Editing a minibinder against a phosphoribosyltransferase

The binder covers a patch of an Acetobacteraceae phosphoribosyltransferase where a helix lies beside strands and loops, presenting nonpolar side chains, charged groups and exposed backbone. The binder has 88 residues and meets this surface with its second and third helices.

Target sequence: MSTLPFWQTFAPDVALKPPYTDRYRVQVGNRHLDLPLRVLPRKDRAVSSLLVNQTSFEVMDVLCGELVAIARSLQPDLIVGMPTLGLGLAAAVARGCGLARYVPLSTSRKFWYDEALSAPLSSITSPDNVKNLYLDPNLLPLLKSAQKIIIVDDVVSTGQSLAAGVNVLAAAEVSPCAALCVMTQSDRWKDRFSFPVLSCFSSPLFERVQDGWVEQKSVS

Starting binder: MSDRATPEDREALRKLKEIAEKQRETASHSDASQLAMAALILQNIIEGPDADFEEVGRAAIILGRQNLADSPERREQLQRLRERLKRS

In silico complex, binder last:
């Protein structure tokens, strides 16, 4: 795939050294994956990027396999998926755990949805721009009967989206025992949850230097 | 599949679990929660004698790398598990 630069194949088994120019190489099992670096608006900072819905199936299958391996060791009886990029991962994890279904959360409100089973996705709100996360009330009995709930997302960075999912579950009077994601980004998510966040790999924030980018050490 | 954990596999897992437990004794509250879960998963793997080791060994490597502080012992055990998985 010579025209697609990222997320389509695994990288050579050679560590990259800082300063980085356009990519950060993470370890995924016994393989390596290149993540593009994206310059933030202040231009002296960057983040690595992973869009799981744009990966090849070769990459997606490996990521899902790692998530399934972690999840099966916990023997969950229900998987809850975060929209939108967490839903495919949640479906794969639920199937890999031998479960018959999973529970998706949604940003789209159906007419039978209940505001009592919702939570805002942003801590900064205006009446015209509030986005909410919803649980379909028809799925409530699945949640109420579950004892080991894992909530799944693609990337956890600040933890704000995951916190919204936890708030929706709290409105249903349940709590997850763990969250599971492909990547944690920075350490800003730490200390936000009463349960652990498990991941396949981590990526720092990056700061600009003369010859490229280095991991930002003063933020953690 | 007949790819069961060997005594050597279980010893590597036990050493990783011991690293997690020792690290937890001095960890922050948030890190202690992460380490407790890693140790629990490793114990579940150790106690599952007929599990397909290819999968559970992968989980152990991920948990060890993601949750345990870098150390010569951690590197040794992760390398043993990686080489074990190449044989299976």
């Amino acid at each position: 795939m010579s025209t697609l630069p990222f997320w389509q194949t695994f990288a050579p088994d050679v560590a990259l050294k800082p300063p980085y120019t356009d990519r950060y190489r993470v370890q995924v099992g016994n393989r390596h994956l290149d993540l593009p670096l994206r310059v933030l608006p202040r231009k002296d900072r960057a983040v690595s990027s992973l869009l799981v819905n744009q990966t090849s199936f070769e990459v997606m299958d490996v990521l899902c396999g790692e998530l399934v391996a972690i999840a099966r060791s916990l023997q969950p009886d229900l998987i809850v998926g975060m929209p939108t990029l967490g839903l495919g991962l949640a479906a794969a994890v639920a199937r890999g755990c031998g479960l018959a279904r999973y529970v998706p959360l949604s940003t789209s409100r159906k007419f039978w949805y209940d505001e009592a089973l919702s939570a805002p996705l942003s801590s900064i709100t205006s009446p015209d721009n509030v986005k909410n996360l919803y649980l379909d009330p028809n799925l409530l009995p699945l949640l109420k009967s579950a004892q080991k709930i894992i909530i799944v997302d693609d990337v956890v960075s600040t933890g704000q989206s995951l916190a919204a999912g936890v708030n929706v579950l709290a409105a249903a009077e349940v709590s997850p025992c763990a969250a599971l994601c492909v990547m944690t980004q920075s350490d800003r998510w730490k200390d936000r949850f009463s349960f652990p966040v498990l991941s396949c790999f981590s990526s720092p924030l990056f700061e600009r230097v003369q010859d490229g980018w280095v991991e930002q050490k003063s933020v953690s | 599949m007949s790819d069961r954990a060997t005594p050597e596999d279980r010893e590597a897992l036990r050493k990783l679990k011991e690293i997690a437990e020792k690290q937890r004794e001095t960890a922050s509250h948030s890190d202690a929660s992460q380490l407790a879960m890693a140790a629990l998963i490793l114990q579940n793997i150790i106690e599952g004698p007929d599990a397909d080791f290819e999968e559970v060994g992968r989980a152990a490597i991920i948990l060890g790398r993601q949750n345990l502080a870098d150390s010569p012992e951690r590197r040794e055990q992760l390398q043993r598990l990686r080489e074990r998985l190449k044989r299976s």

All structures and effects on binding described here are computed estimates, and none has been tested by experiment. Each trial edits the working design, meaning the best binder so far, and is compared with it.

Trial 1. What does R65K do on the binder's third helix?

Prediction: It ranks about the same. Binder Arg65 rests against target Gln27 and hydrogen-bonds to the backbone of Cys200, whereas lysine hydrogen-bonds to Gln27. Nearby, binder Arg58 gains a salt bridge to target Glu66. The exchanges may roughly balance, and Arg65 stays.

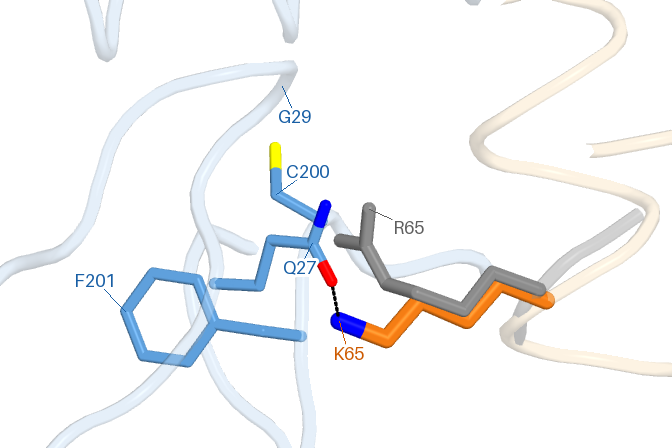
R65K near target Gln27 and Cys200, with the old side chain gray, the new one orange and target residues blue. The close-ups each come from a single predicted structure, whose polar contacts are dashed; only those that persist from model to model count as bonds in the text.

Trial 2. What follows when E55D shortens an acidic side chain on the same helix?

Prediction: The modelled interface deteriorates. Binder Glu55 forms a salt bridge with target Arg72 and lies against both that residue and Ala69. Aspartate keeps the bridge but loses the packing, which suggests that glutamate's extra methylene is useful.

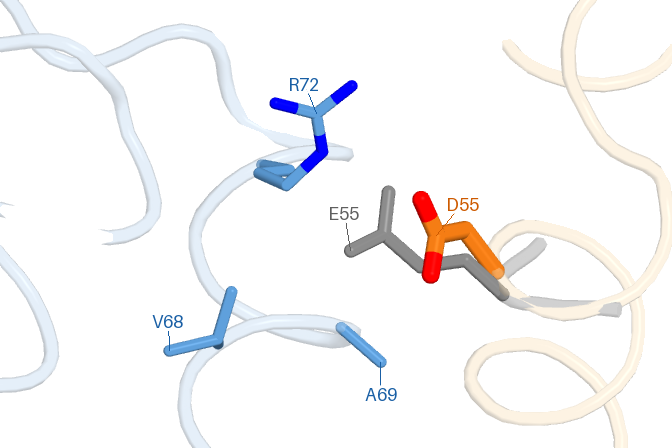
E55D beside target Ala69 and Arg72.

Trial 3. How does the binder fare with N44G on its second helix?

Prediction: It ranks far worse. Binder Asn44 hydrogen-bonds to the backbone of target Ser73, while glycine makes no lasting contact. Losing that bond probably matters, and glycine's flexibility may also weaken the helix.

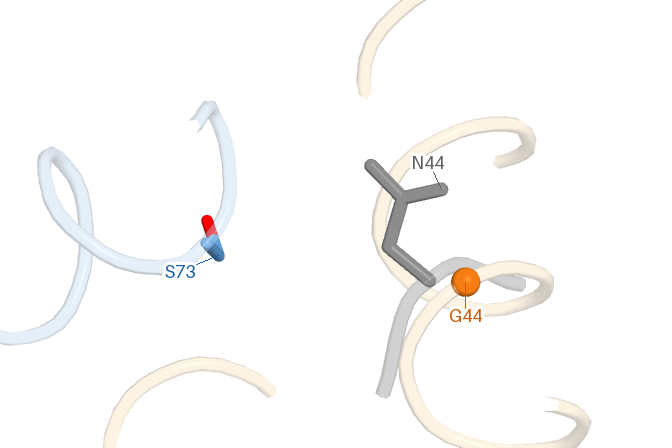
N44G beside target Ser73.

Trial 4. What happens when I62R puts a charge on the third helix?

Prediction: Computed affinity falls sharply. Binder Ile62 nestles among target Glu66, Ile70 and Cys200. With arginine, the binder cannot be placed reliably, so its new contacts are unknown. A long, charged side chain probably fits this partly nonpolar site poorly.

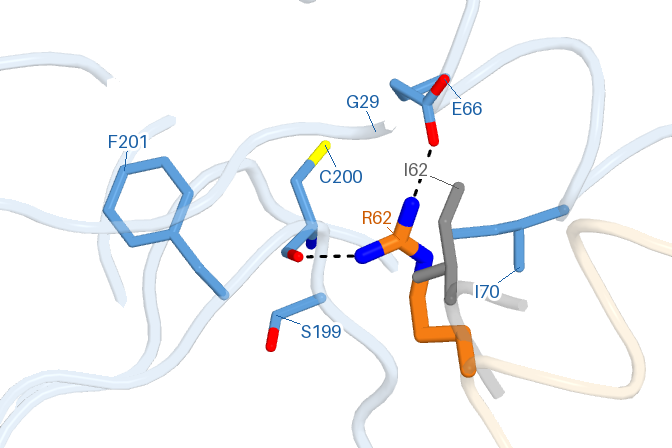
I62R among target Glu66, Ile70 and Cys200.

Trial 5. What does an aromatic ring, introduced by Q66Y, do farther along that helix?

Prediction: The edit is expected to reduce affinity greatly. Binder Gln66 hydrogen-bonds to target Ser199 and Ser202 while lying against Cys200 and Phe201. The tyrosine variant has no dependable binding geometry. Its rigid ring may be unable to reproduce the amide's bonds.

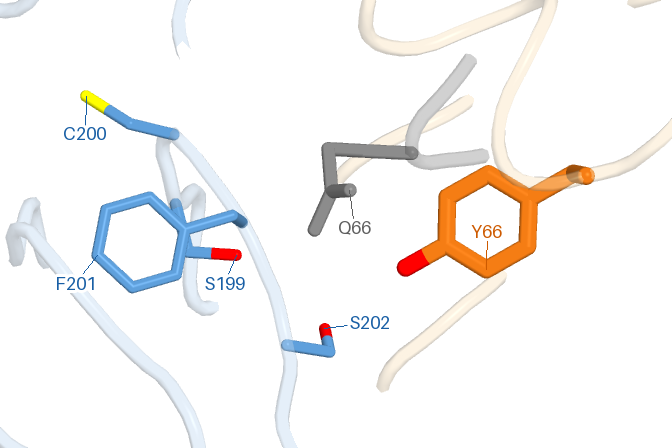
Q66Y laid onto the working design's pose, near target Ser199, Phe201 and Ser202.

Trial 6. How does lysine compare with isoleucine in I62K?

Prediction: It ranks far worse. As with arginine, the fit of binder Ile62 against target Glu66, Ile70 and Cys200 gives way to an uncertain arrangement. Having Glu66 nearby apparently does not make a positive charge a substitute for hydrophobic packing.

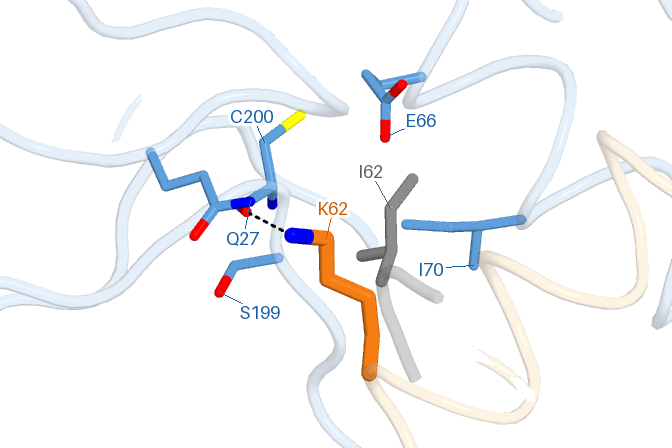
I62K with target Glu66, Ile70 and Cys200.

Trial 7. What if E55Q keeps the side chain's length and removes its charge?

Prediction: The modelled interface deteriorates markedly. Binder Gln55 still touches target Arg72 and hydrogen-bonds to it, but the salt bridge and the contact with Ala69 are gone. Since aspartate costs less, charge seems to matter more than length here.

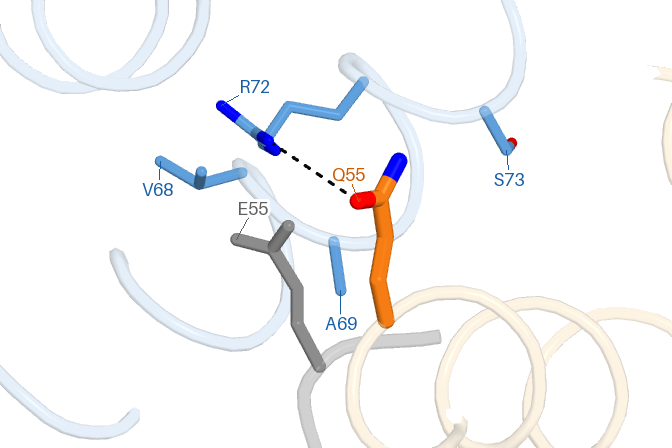
E55Q near target Ala69 and Arg72.

Trial 8. Does lengthening an amide side chain with N44Q make a difference?

Prediction: Modelled affinity falls. Binder Gln44 only grazes target Ser73, without asparagine's hydrogen bond to its backbone. Together with the glycine result, this suggests that the position needs a polar group at a particular distance from the helix.

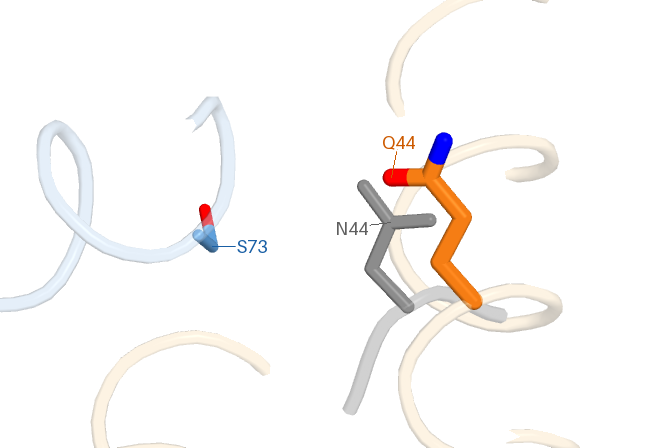
N44Q next to target Ser73.

Trial 9. What comes of exchanging an amide for a hydrocarbon in Q66L?

Prediction: The variant ranks far worse, and its position on the target is unresolved. Leucine's side chain cannot make the hydrogen bonds of binder Gln66 to target Ser199 and Ser202, so nonpolar bulk alone appears insufficient.

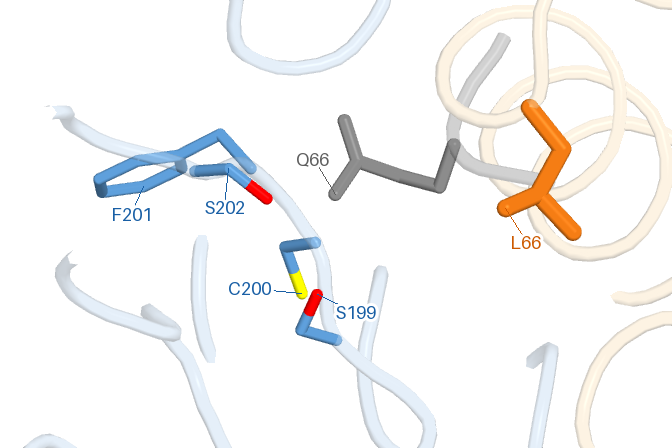
Q66L laid onto the working design's pose, beside target Ser199, Cys200 and Ser202.

Trial 10. How does the third helix respond to the larger side chain of A59M?

Prediction: Expected affinity falls steeply. Binder Ala59 sits against target Ala69, and with methionine no convincing complex emerges. The helices probably approach too closely here to admit the added bulk.

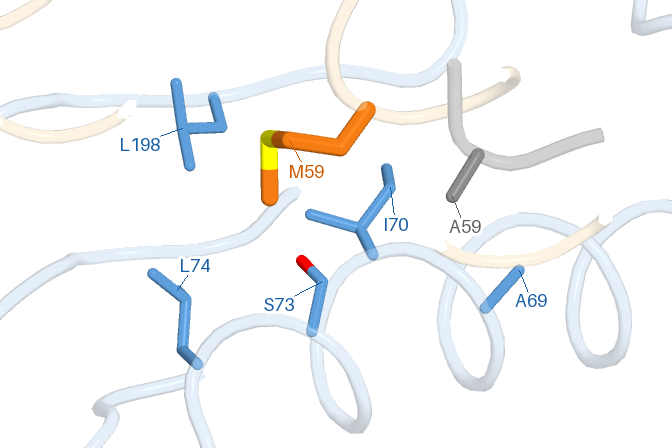
A59M with target Ala69, Ile70 and Ser73.

Trial 11. What does Q66N do by keeping the amide on a shorter side chain?

Prediction: It ranks far worse, with no trustworthy placement of the binder. Asparagine may not reach target Ser199 and Ser202 as glutamine does. Alongside tyrosine and leucine, it points to a need for both the amide and its reach.

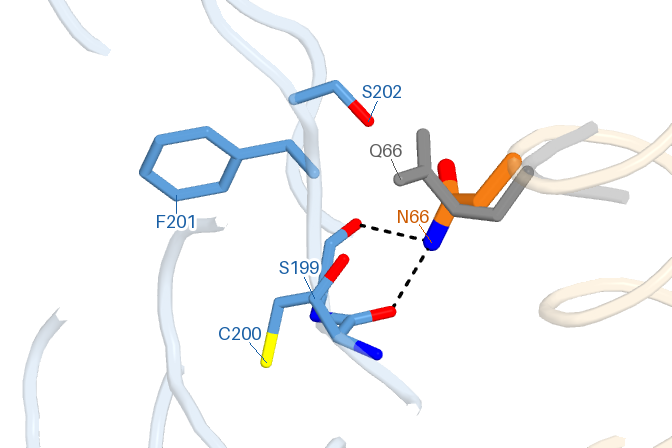
Q66N near target Ser199, Cys200 and Ser202.

Trial 12. What is the effect of M37R on the second helix?

Prediction: It is expected to reduce affinity substantially. Binder Met37 contacts a hydrophobic cluster of target Leu74, Pro196 and Leu198. The arginine variant's contacts cannot be assigned reliably, but the cost of burying a charge there is a plausible cause.

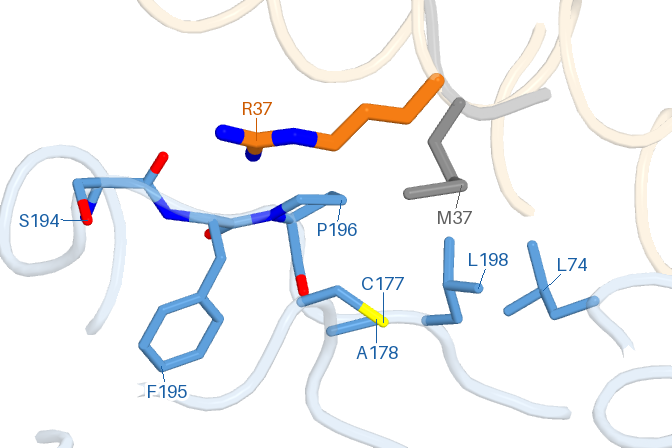
M37R laid onto the working design's pose, near target Leu74, Pro196 and Leu198.

Trial 13. What happens one helical turn away with Q34M?

Prediction: The variant ranks worse. Binder Gln34 lies against target Trp189 and Pro196 and hydrogen-bonds to the backbone of Val197. Methionine merely brushes Pro196, apparently giving up those interactions without compensation. The starting binder remains the working design.

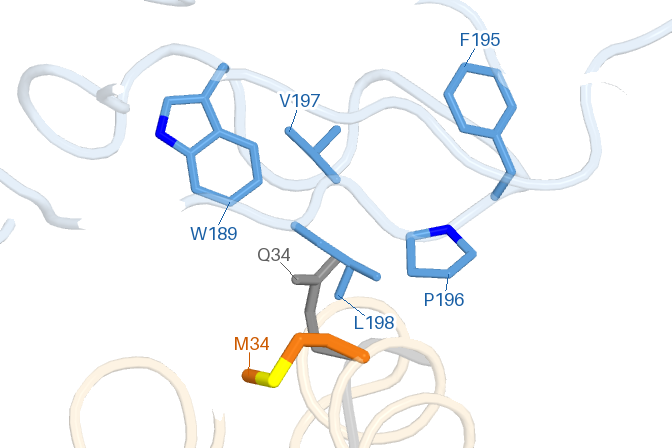
Q34M among target Trp189, Pro196 and Val197.

Trial 14. What does the long side chain of S33R do at the neighbouring position?

Prediction: Computed affinity rises sharply. Binder Ser33 scarcely reaches the target loop at Ser194, Phe195 and Pro196. Arginine lies along Ser194 and Phe195 and hydrogen-bonds to the backbone of Phe193. The gain probably comes from its reach and hydrogen-bonding tip. S33R joins the working design.

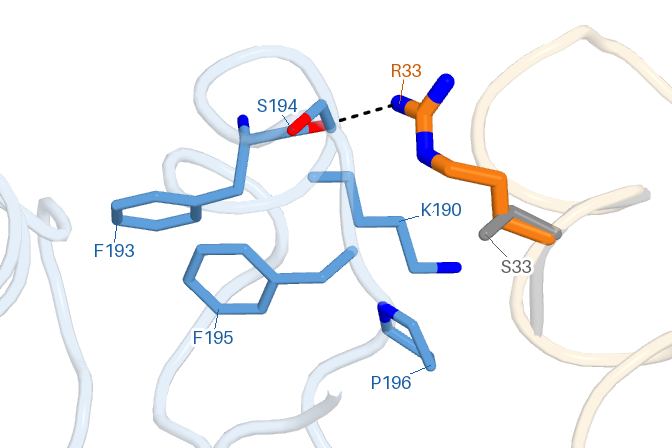
S33R beside target Phe193, Ser194 and Phe195.

Trial 15. With Arg33 in place, how does V56H on the third helix fare?

Prediction: The modelled interface improves. Binder Val56 has no persistent contact with the target, and histidine only lightly touches target Ser73. So faint a contact does not explain the gain. V56H is carried forward with S33R.

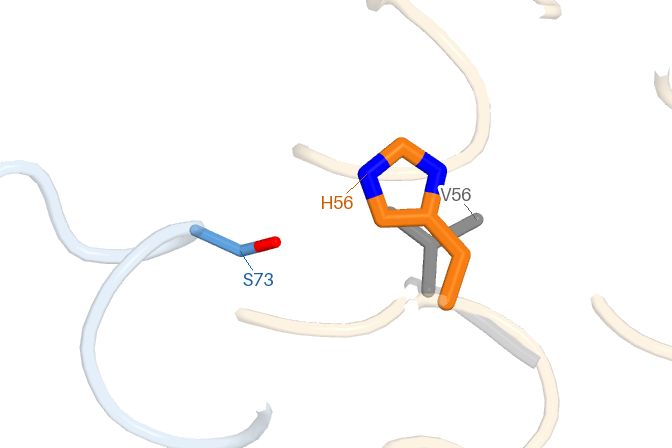
V56H near target Ser73.

Trial 16. What follows when Q34R places another arginine beside binder Arg33?

Prediction: The ranking is essentially unchanged, although the binder shifts. In place of glutamine's contacts with target Trp189 and Val197, binder Arg34 forms a salt bridge with target Asp191, makes a backbone-to-backbone hydrogen bond with Ser194, and lies against Ser194, Phe195 and Pro196.

Elsewhere, binder Asp52 gains a salt bridge to target Arg72. However, binder Asp31 loses its bridge to target Lys190 and approaches the like-charged Asp191, while binder Arg33 loses its hold on target Phe193 and Phe195. Gains and losses seem to cancel, and Gln34 stays.

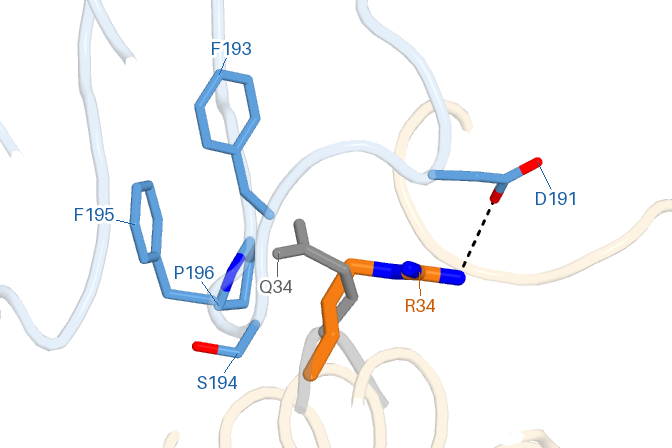
Q34R with the old binder laid onto the new pose, near target Asp191, Ser194, Phe195 and Pro196.

Trial 17. What does removing a methyl group with A36G do on the second helix?

Prediction: Expected affinity holds about level. Neither alanine nor glycine at binder position 36 keeps in contact with the target, which may be why the edit is tolerated. Ala36 is retained.

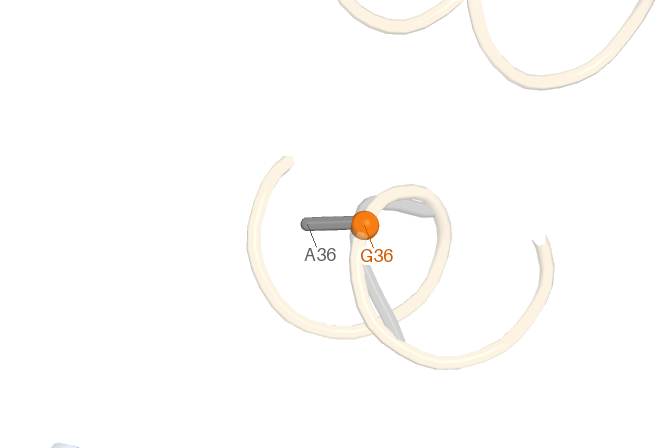
A36G, with no target residue close enough to be drawn.

The best design overall carries S33R and V56H. It ranks far better than the starting binder, and its interface is predicted with confidence.

Final binder: MSDRATPEDREALRKLKEIAEKQRETASHSDARQLAMAALILQNIIEGPDADFEEHGRAAIILGRQNLADSPERREQLQRLRERLKRS

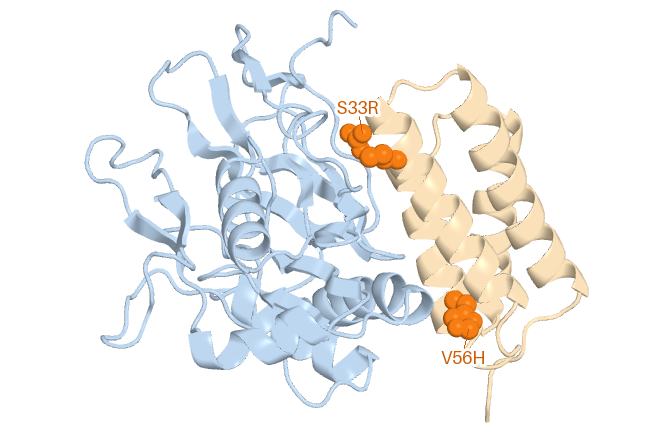
The final complex, with the target pale blue, the binder pale orange and the side chains from S33R and V56H as orange spheres.

On the binder's second helix, the predictions favor hydrophobic Met37 against target Leu74, Pro196 and Leu198, flanked by polar side chains that reach the target's backbone: Arg33 to Phe193, Gln34 to Val197 and Asn44 to Ser73. On the third helix, they favor a long acidic residue at 55 for target Arg72, a small one at 59 opposite target Ala69, a hydrophobic one at 62 against target Ile70, and glutamine at 66 for target Ser199 and Ser202. Histidine is preferred to valine at binder position 56, for reasons that remain unclear.

Lysine at binder position 65, glycine at 36 and arginine at 34 are each tolerated without predicted gain. The predictions argue against positive charge at 37 or 62, bulk at 59, a shorter or neutral residue at 55, methionine at 34, and changes to the length or chemistry of the amide side chains at 44 and 66.